# Designing a minibinder for a Burkholderiales stress responsive alpha/beta barrel protein

Target sequence: MFSHTVLLKFTRSDEDFFKQIRDYTERMRAECDGVKELHFVQNESSRSSGFTHGFITSFVDEAAHDRYQNVPVHIELKQYMMPHVSDLVVLDSTIS

Starting binder: DEEEEREDREIDRMLRQLEVALERYGGKDPELRRQFRRIRRRKGQLRQYYRYVRRVVRRAVRRVRRSGARDPREMRRIIRRVLRLLLGILYF

In silico complex, binder last:
């Protein structure tokens, strides 16, 4: 299993923005091959260092994560969301 | 197409600026150089996100101008953040 976790800081905080990201997430779950988990979540920790949201994702293997990078809906999400991201941190791990 | 070529040239210019900054302020940290090489290896994909890439680099340049580029630790922190954001868009 390949785990891919992304923590995010945004410059937008309106509900329409987050709803659009959730809509993309639903499409990605339906359209991406080899995805086991894919969640867009609010960070509930007081020790967040300002990272208010995250993607918690897991793939059957690293190759599935590589294919995910090129899925059209995922590219569309990045084009929509990334202009409003001020910082991010990524944890990638192969889990046996 | 003429617009795509212009964006490719601008991306090349921005990566060269980042490389020069990394050489000047990045110290001997092999992780920063490895991150830059991963980004450069995928530069052809950066055009899909051209407006984002430009914004990230321009914001970094503004921070350098405001600080006067007098603190190497501040410069290295700015470089590290730029590398993190570009790797994020490529591998997110």
């Amino acid at each position: 299993m390949f785990s891919h976790t992304v923590l995010l800081k945004f410059t937008r905080s309106d509900e329409d923005f987050f709803k659009q990201i959730r809509d993309y997430t639903e499409r990605m779950r339906a359209e991406c091959d080899g995805v086991k988990e894919l969640h867009f979540v609010q960070n509930e920790s007081s020790r967040s260092s300002g990272f208010t949201h995250g993607f918690i994702t897991s793939f059957v293997d690293e190759a599935a994560h590589d294919r995910y990078q090129n899925v059209p809906v995922h590219i569309e999400l990045k084009q929509y969301m990334m202009p409003h991201v001020s910082d991010l941190v990524v944890l990638d791990s192969t889990i046996s | 197409d003429e617009e795509e070529e212009r964006e490719d040239r601008e991306i090349d210019r921005m990566l060269r600026q980042l490389e020069v900054a990394l050489e000047r302020y990045g110290g001997k940290d092999p992780e920063l150089r490895r991150q830059f090489r991963r980004i450069r290896r995928r530069k052809g994909q950066l055009r899909q996100y051209y407006r984002y890439v430009r914004r990230v680099v321009r914001r970094a340049v503004r921070r350098v101008r405001r600080s006067g580029a007098r603190d190497p630790r501040e410069m290295r922190r700015i470089i590290r953040r730029v590398l993190r954001l570009l790797l994020g868009i490529l591998y997110f």

Every structure and outcome here is a computed prediction, with no binding measurements behind it.

## The binder's contact loop and tip

Problem: What does Q48P+F92M do to the starting binder?

Solution: The mutant is superior by the score and becomes the baseline. Loop residue P48 keeps the backbone hydrogen bond to target Q79. At the binder's tip, M92 still bonds through its backbone to target H4 and Q69 and packs against V6, F55, K78 and M81, trading M82 for L8. Flexible methionine may fit this largely hydrophobic pocket better, or proline may steady the loop.

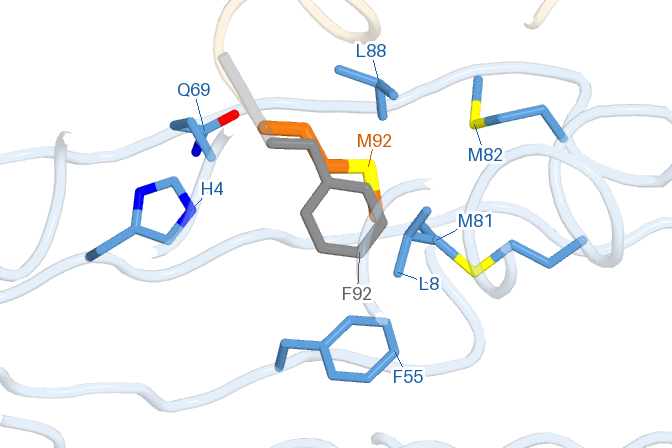
F92M near target H4, L8, F55 and M81, with the old side chain gray, the new one orange and target residues blue. Each close-up shows one of several predicted models, with close polar atoms joined by dashes; the text follows the consensus of the predictions, so the two can differ.

Problem: How does Y49L+L85A fare?

Solution: It is far inferior by the score, with no reliable binding pose predicted. In the baseline, loop residue Y49 lies against target I75, K78 and Q79 and hydrogen-bonds to K78, while L85 in helix 4 touches target D87. Shrinking both probably removes too much contact surface.

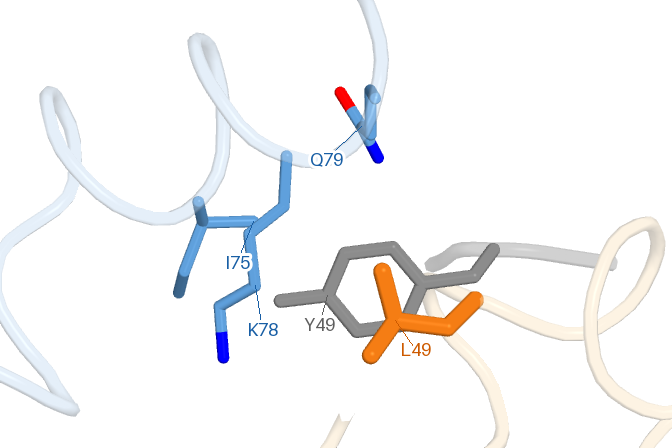
Y49L beside target I75, K78 and Q79.

Problem: What happens with Y49Q+Y52M?

Solution: The score marks this mutant as inferior, and its placement is uncertain. Besides the ring at 49, it gives up Y52 in helix 3, which covers target M82 and P83. Two flexible chains may be poor substitutes for broad, rigid rings.

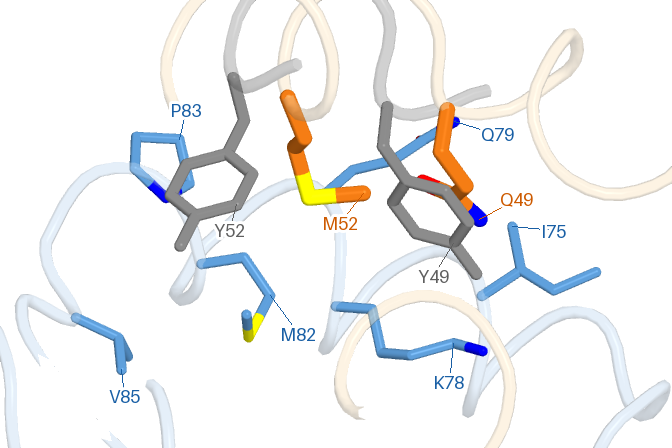
Y49Q+Y52M near target I75, K78, M82 and P83.

Problem: Where does P48S+Y49L+R84Q+L85A stand?

Solution: Far inferior by the score, it has no dependable pose. It repeats Y49L+L85A, frees the loop of its proline and removes the charge that binder R84 uses in a salt bridge to target D87. The repeated pair could explain the result alone.

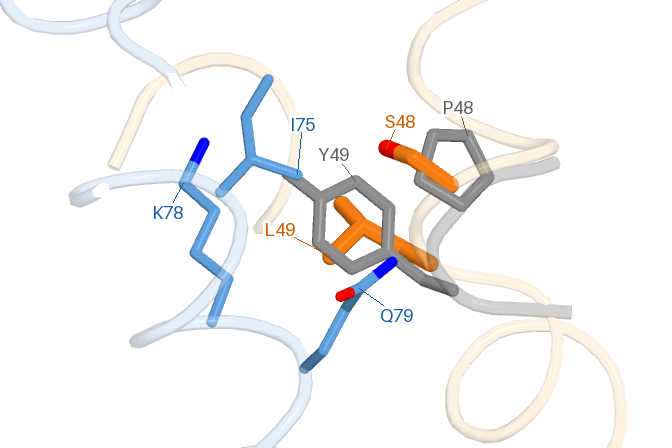
P48S+Y49L beside target I75, K78 and Q79.

## Helix 4 and its neighboring contacts

Problem: What comes of P48M+R81L+L85R+G88I?

Solution: The result is inferior by the score, and the model cannot place it confidently. Leucine cannot make the side-chain hydrogen bond that binder R81 can offer the backbone of target S86. Isoleucine adds bulk where binder G88 only grazes target L88. Arginine at 85 might have paired with target D87, but no individual effect can be separated.

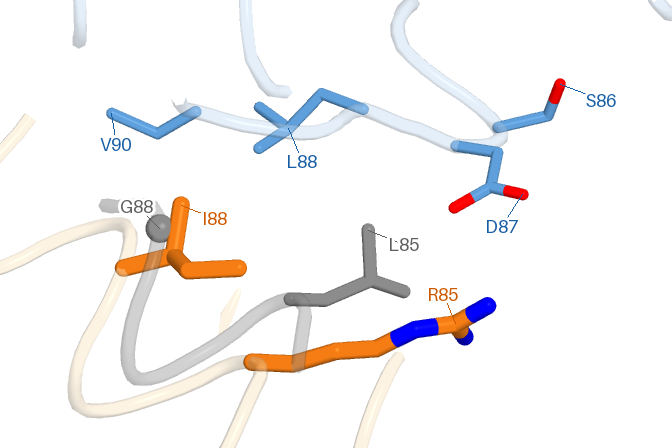
L85R+G88I near target S86, D87, L88 and V90.

Problem: How does Y49F+Y52L compare with the baseline?

Solution: The two are about level by the score, so the baseline stays. F49 still covers target I75, K78 and Q79, without the hydrogen bond, and L52 still meets M82 and P83. Binder R55 and L85 lose their packing on target P83 and D87, respectively. Hydrophobic coverage seems to matter more than the tyrosine hydroxyls.

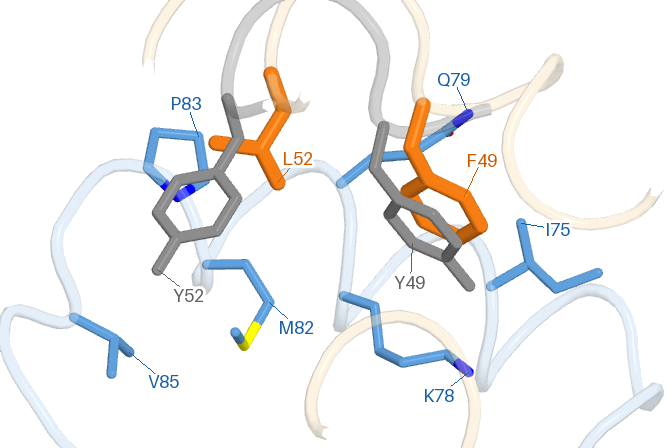
Y49F+Y52L beside target I75, K78, M82 and P83.

Problem: What is the effect of R77E+M92L?

Solution: The score is essentially unchanged, and neither mutation is kept. Binder position 77 in helix 4 has no lasting target contact either way. L92 keeps the backbone bonds but loses target L8 and F55, and binder Y49 loses target I75. New contacts from binder Y52, R81 and L85 to target V85, D87 and S86 may compensate.

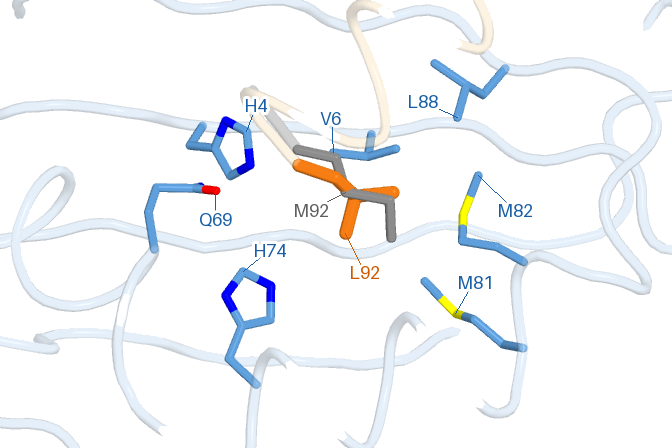
M92L among target H4, V6, Q69 and M81.

Problem: How does the binder respond to P48H+R81F+L85F+I89Q?

Solution: By the score it is far inferior, with no trustworthy pose. Binder I89 in helix 4 had packed against target M82, a nonpolar contact that glutamine is likely to make poorly. The two phenylalanines also bring large rings toward polar target S86 and D87.

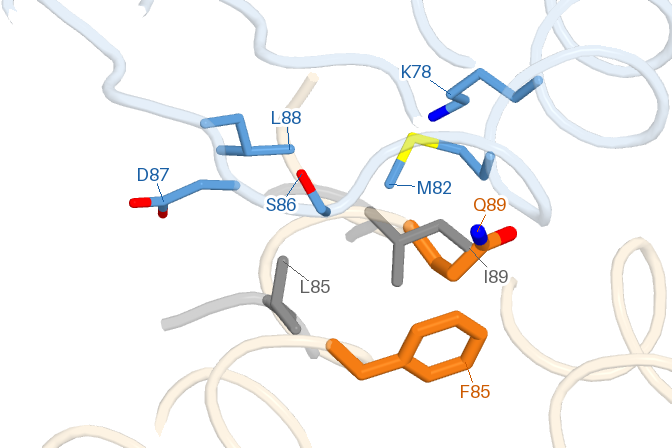
L85F+I89Q near target K78, M82, S86 and D87.

Problem: What does P48Q+Y49T+R84A+M92Y do?

Solution: This mutant is far inferior by the score and cannot be reliably positioned. It loses the ring at 49 and the salt bridge from 84, and puts a polar hydroxyl on the residue that filled the hydrophobic pocket. Any of these could contribute.

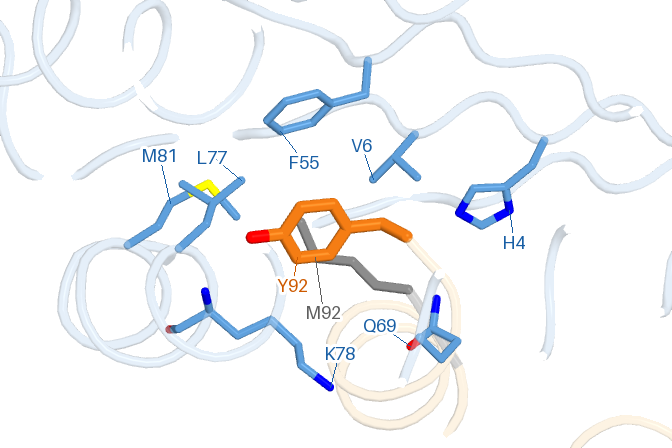
M92Y near target H4, V6, F55 and M81.

Problem: How does R84Y+M92R turn out?

Solution: The score rates it far inferior, and no convincing pose emerges. Tyrosine cannot form the salt bridge with target D87, and burying arginine beside target V6, L8 and F55 would probably be costly.

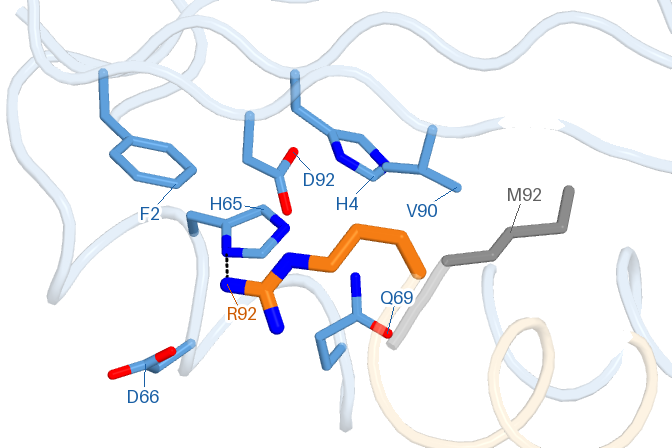
M92R with target F2, H4, D66, Q69 and D92.

## The end of helix 4

Problem: What follows from I89L+Y91T?

Solution: Superior by the score, this mutant is the new baseline. L89 keeps the backbone bond to target K78 and packs against K78 as well as M82. T91 keeps the backbone bond to target Q69, which apparently needs no ring. Binder M92 gains target L88, while binder R55 loses its packing on target P83. Leucine's shape and helix preference may help, though threonine could share the credit.

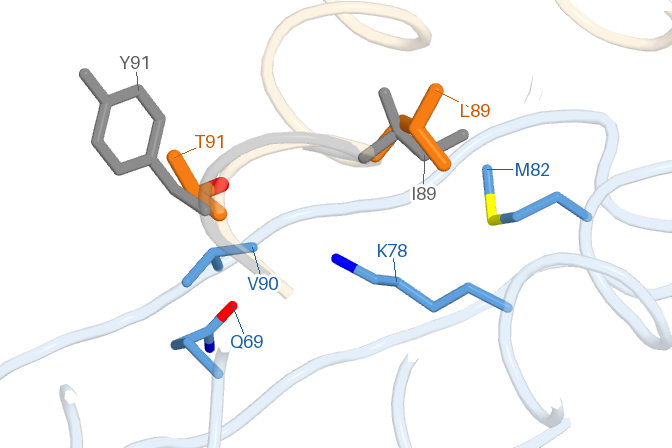
I89L+Y91T beside target Q69, K78, M82 and V90.

Problem: What does L89Y do on its own?

Solution: It makes the design far inferior by the score. Y89 retains the backbone bond to target K78 and the contact with M82, but no longer packs against K78. Binder Y52 also loses target M82, suggesting that the larger ring crowds a site the two residues share.

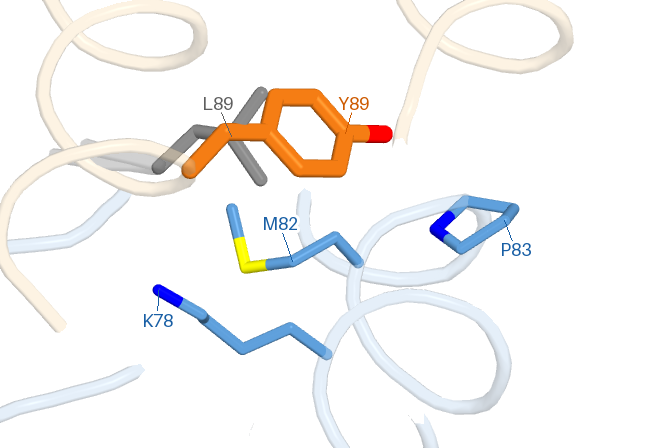
L89Y beside target K78, M82 and P83.

## The scaffold and the helix 4 face

Problem: How does A21L+V61E+E74A+M75A perform?

Solution: The mutant is superior by the score, and all four mutations join the baseline. These positions in helices 1, 3 and 4 make no persistent target contact before or after, so the interface does not explain the gain. A better-supported binder fold is one possibility.

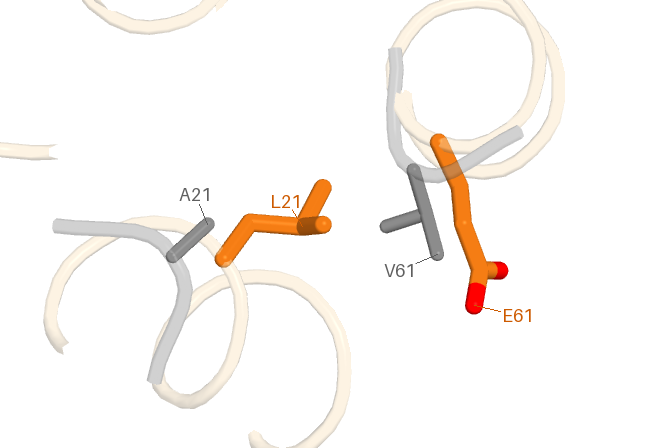
A21L+V61E in the binder, with no target residue close enough to draw.

Problem: What results from E4R+S67A+V82A+M92L?

Solution: The score places it far inferior to the baseline. The first three positions, in helices 1, 3 and 4, have no stable target contacts. L92 keeps backbone bonds to target H4, Q69 and H74 but loses F55 and L88, while binder L85 and T91 gain contacts with target D87 and H4. Since M92L appeared earlier in a level mutant, the scaffold changes may account for much of the drop.

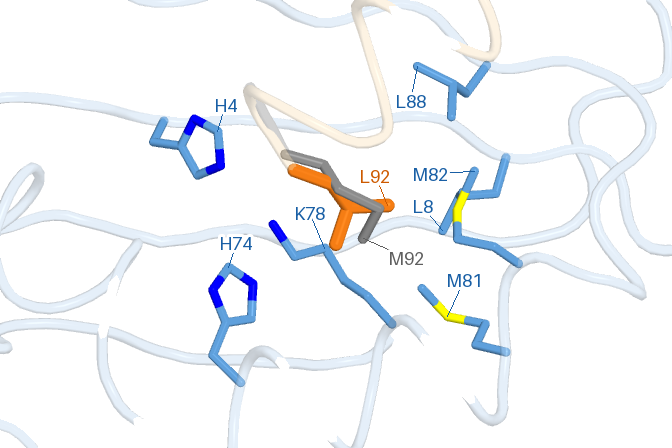
M92L near target H4, H74, M81 and L88.

Problem: Where does G88N+L89F leave the design?

Solution: It ends up far inferior by the score. Binder N88 adds packing and a hydrogen bond to the backbone of target L88, and F89 keeps leucine's contacts. Binder L85 gains target D87, but binder M92 exchanges target F55 for M82. The added bulk may shift the tip within its pocket, so extra contacts need not mean a better fit.

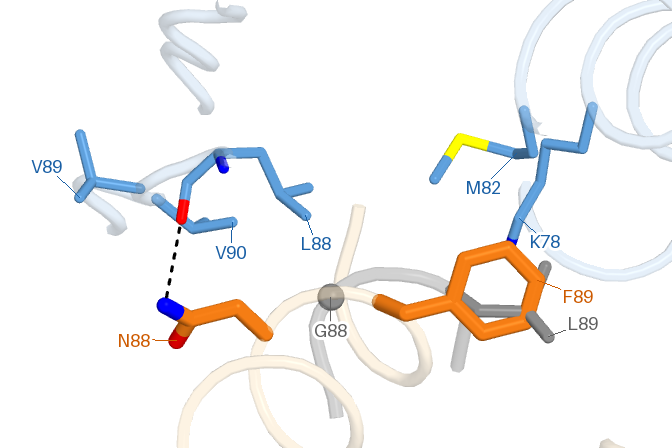
G88N+L89F near target K78, M82, L88 and V90.

Problem: What happens with R81Q+M92L?

Solution: The score shows a near tie, and the baseline stands. Q81 keeps the hydrogen bond to the backbone of target S86 but stops packing against D87. L92 again loses target F55, along with the backbone bond to H74.

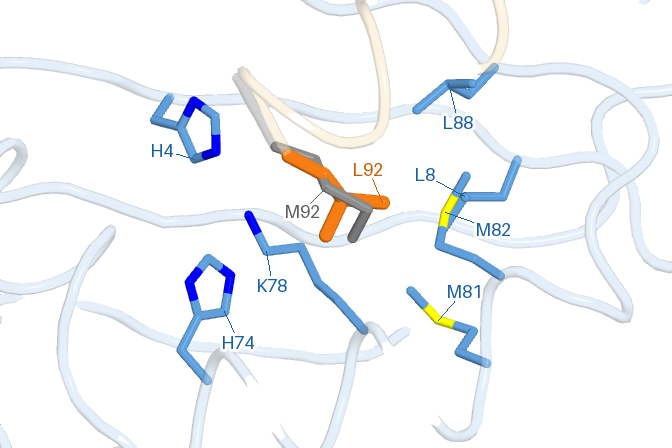
M92L among target H4, H74, K78 and M81.

Problem: And what does R81Q do alone?

Solution: This mutant is superior by the score and takes over as the baseline. Q81 again bonds to the backbone of target S86 without packing against D87, so a neutral donor seems sufficient, though the contacts do not explain the gain. Comparison with the previous mutant suggests that M92L cancels the benefit, perhaps because leucine does not reach target F55.

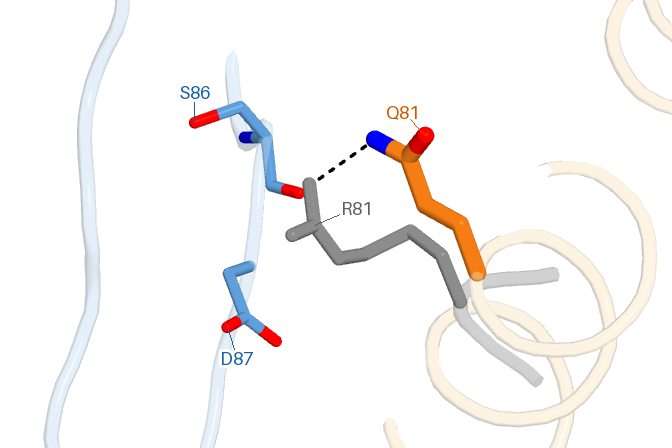
R81Q beside target S86 and D87.

Problem: How does L85M+L89Q+L90A+M92L fare?

Solution: It is far inferior by the score, and its pose is unresolved. In the baseline, binder L85 rests on target V85, and binder L90 only brushes target Q69. As before, glutamine at 89 seems ill suited to target M82, although the other three mutations may add to the loss.

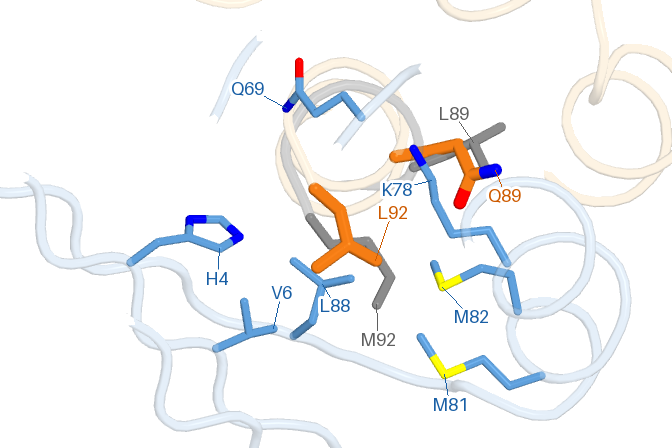
L89Q+M92L near target V6, K78, M81 and M82.

## The contact loop and helix 3

Problem: What is the outcome of Y49F+Y52V?

Solution: By the score, the mutant is far inferior. F49 keeps tyrosine's packing, but V52 reaches only target P83 and loses M82. Binder P48, L89 and M92 also lose packing on target I75, K78 and L88, respectively. Y49F was tolerated alongside Y52L on an earlier baseline, so short, branched valine is the likelier cause.

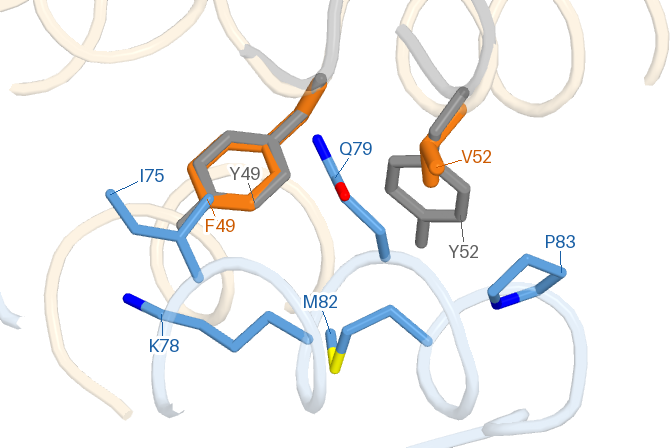
Y49F+Y52V beside target I75, K78, M82 and P83.

## What the target wants from a binder

The best design carries A21L+Q48P+V61E+E74A+M75A+R81Q+I89L+Y91T+F92M. It is far superior to the start by the score, with a confidently predicted interface.

Final binder: DEEEEREDREIDRMLRQLEVLLERYGGKDPELRRQFRRIRRRKGQLRPYYRYVRRVVRRAERRVRRSGARDPRAARRIIRQVLRLLLGLLTM

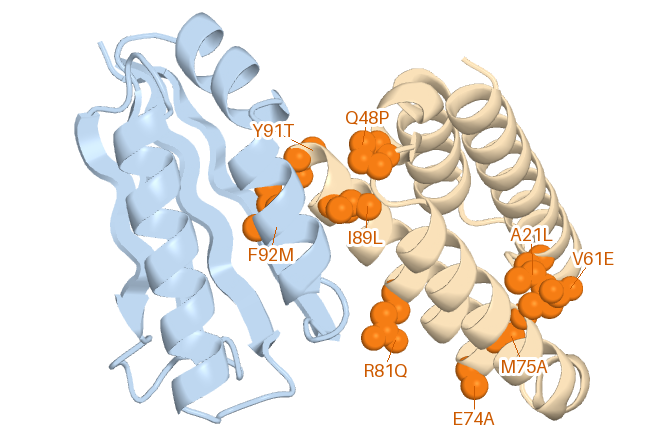
The final complex, with the target pale blue, the binder pale orange and side chains that differ from the start as orange spheres.

The predictions favor methionine at binder position 92, packed among target V6, F55, K78, M81 and L88, with its backbone bonded to H4, Q69 and H74. They favor leucine at 89 against target K78 and M82, an aromatic ring at 49 across target I75, K78 and Q79, and tyrosine or leucine at 52 to span target M82 and P83. The best design also has proline at 48, bonded through its backbone to target Q79. Along the target's strand, it uses Q81 to bond to S86 and R84 to pair with D87, with L85 resting on nearby target V85.

The clearest thing to avoid is tyrosine at binder position 89. With less certainty, because the mutations came in groups, the predictions also disfavor phenylalanine or glutamine at 89, nonaromatic residues at 49, valine at 52, added bulk at 88, tyrosine or arginine at 92, and loss of the charge at 84.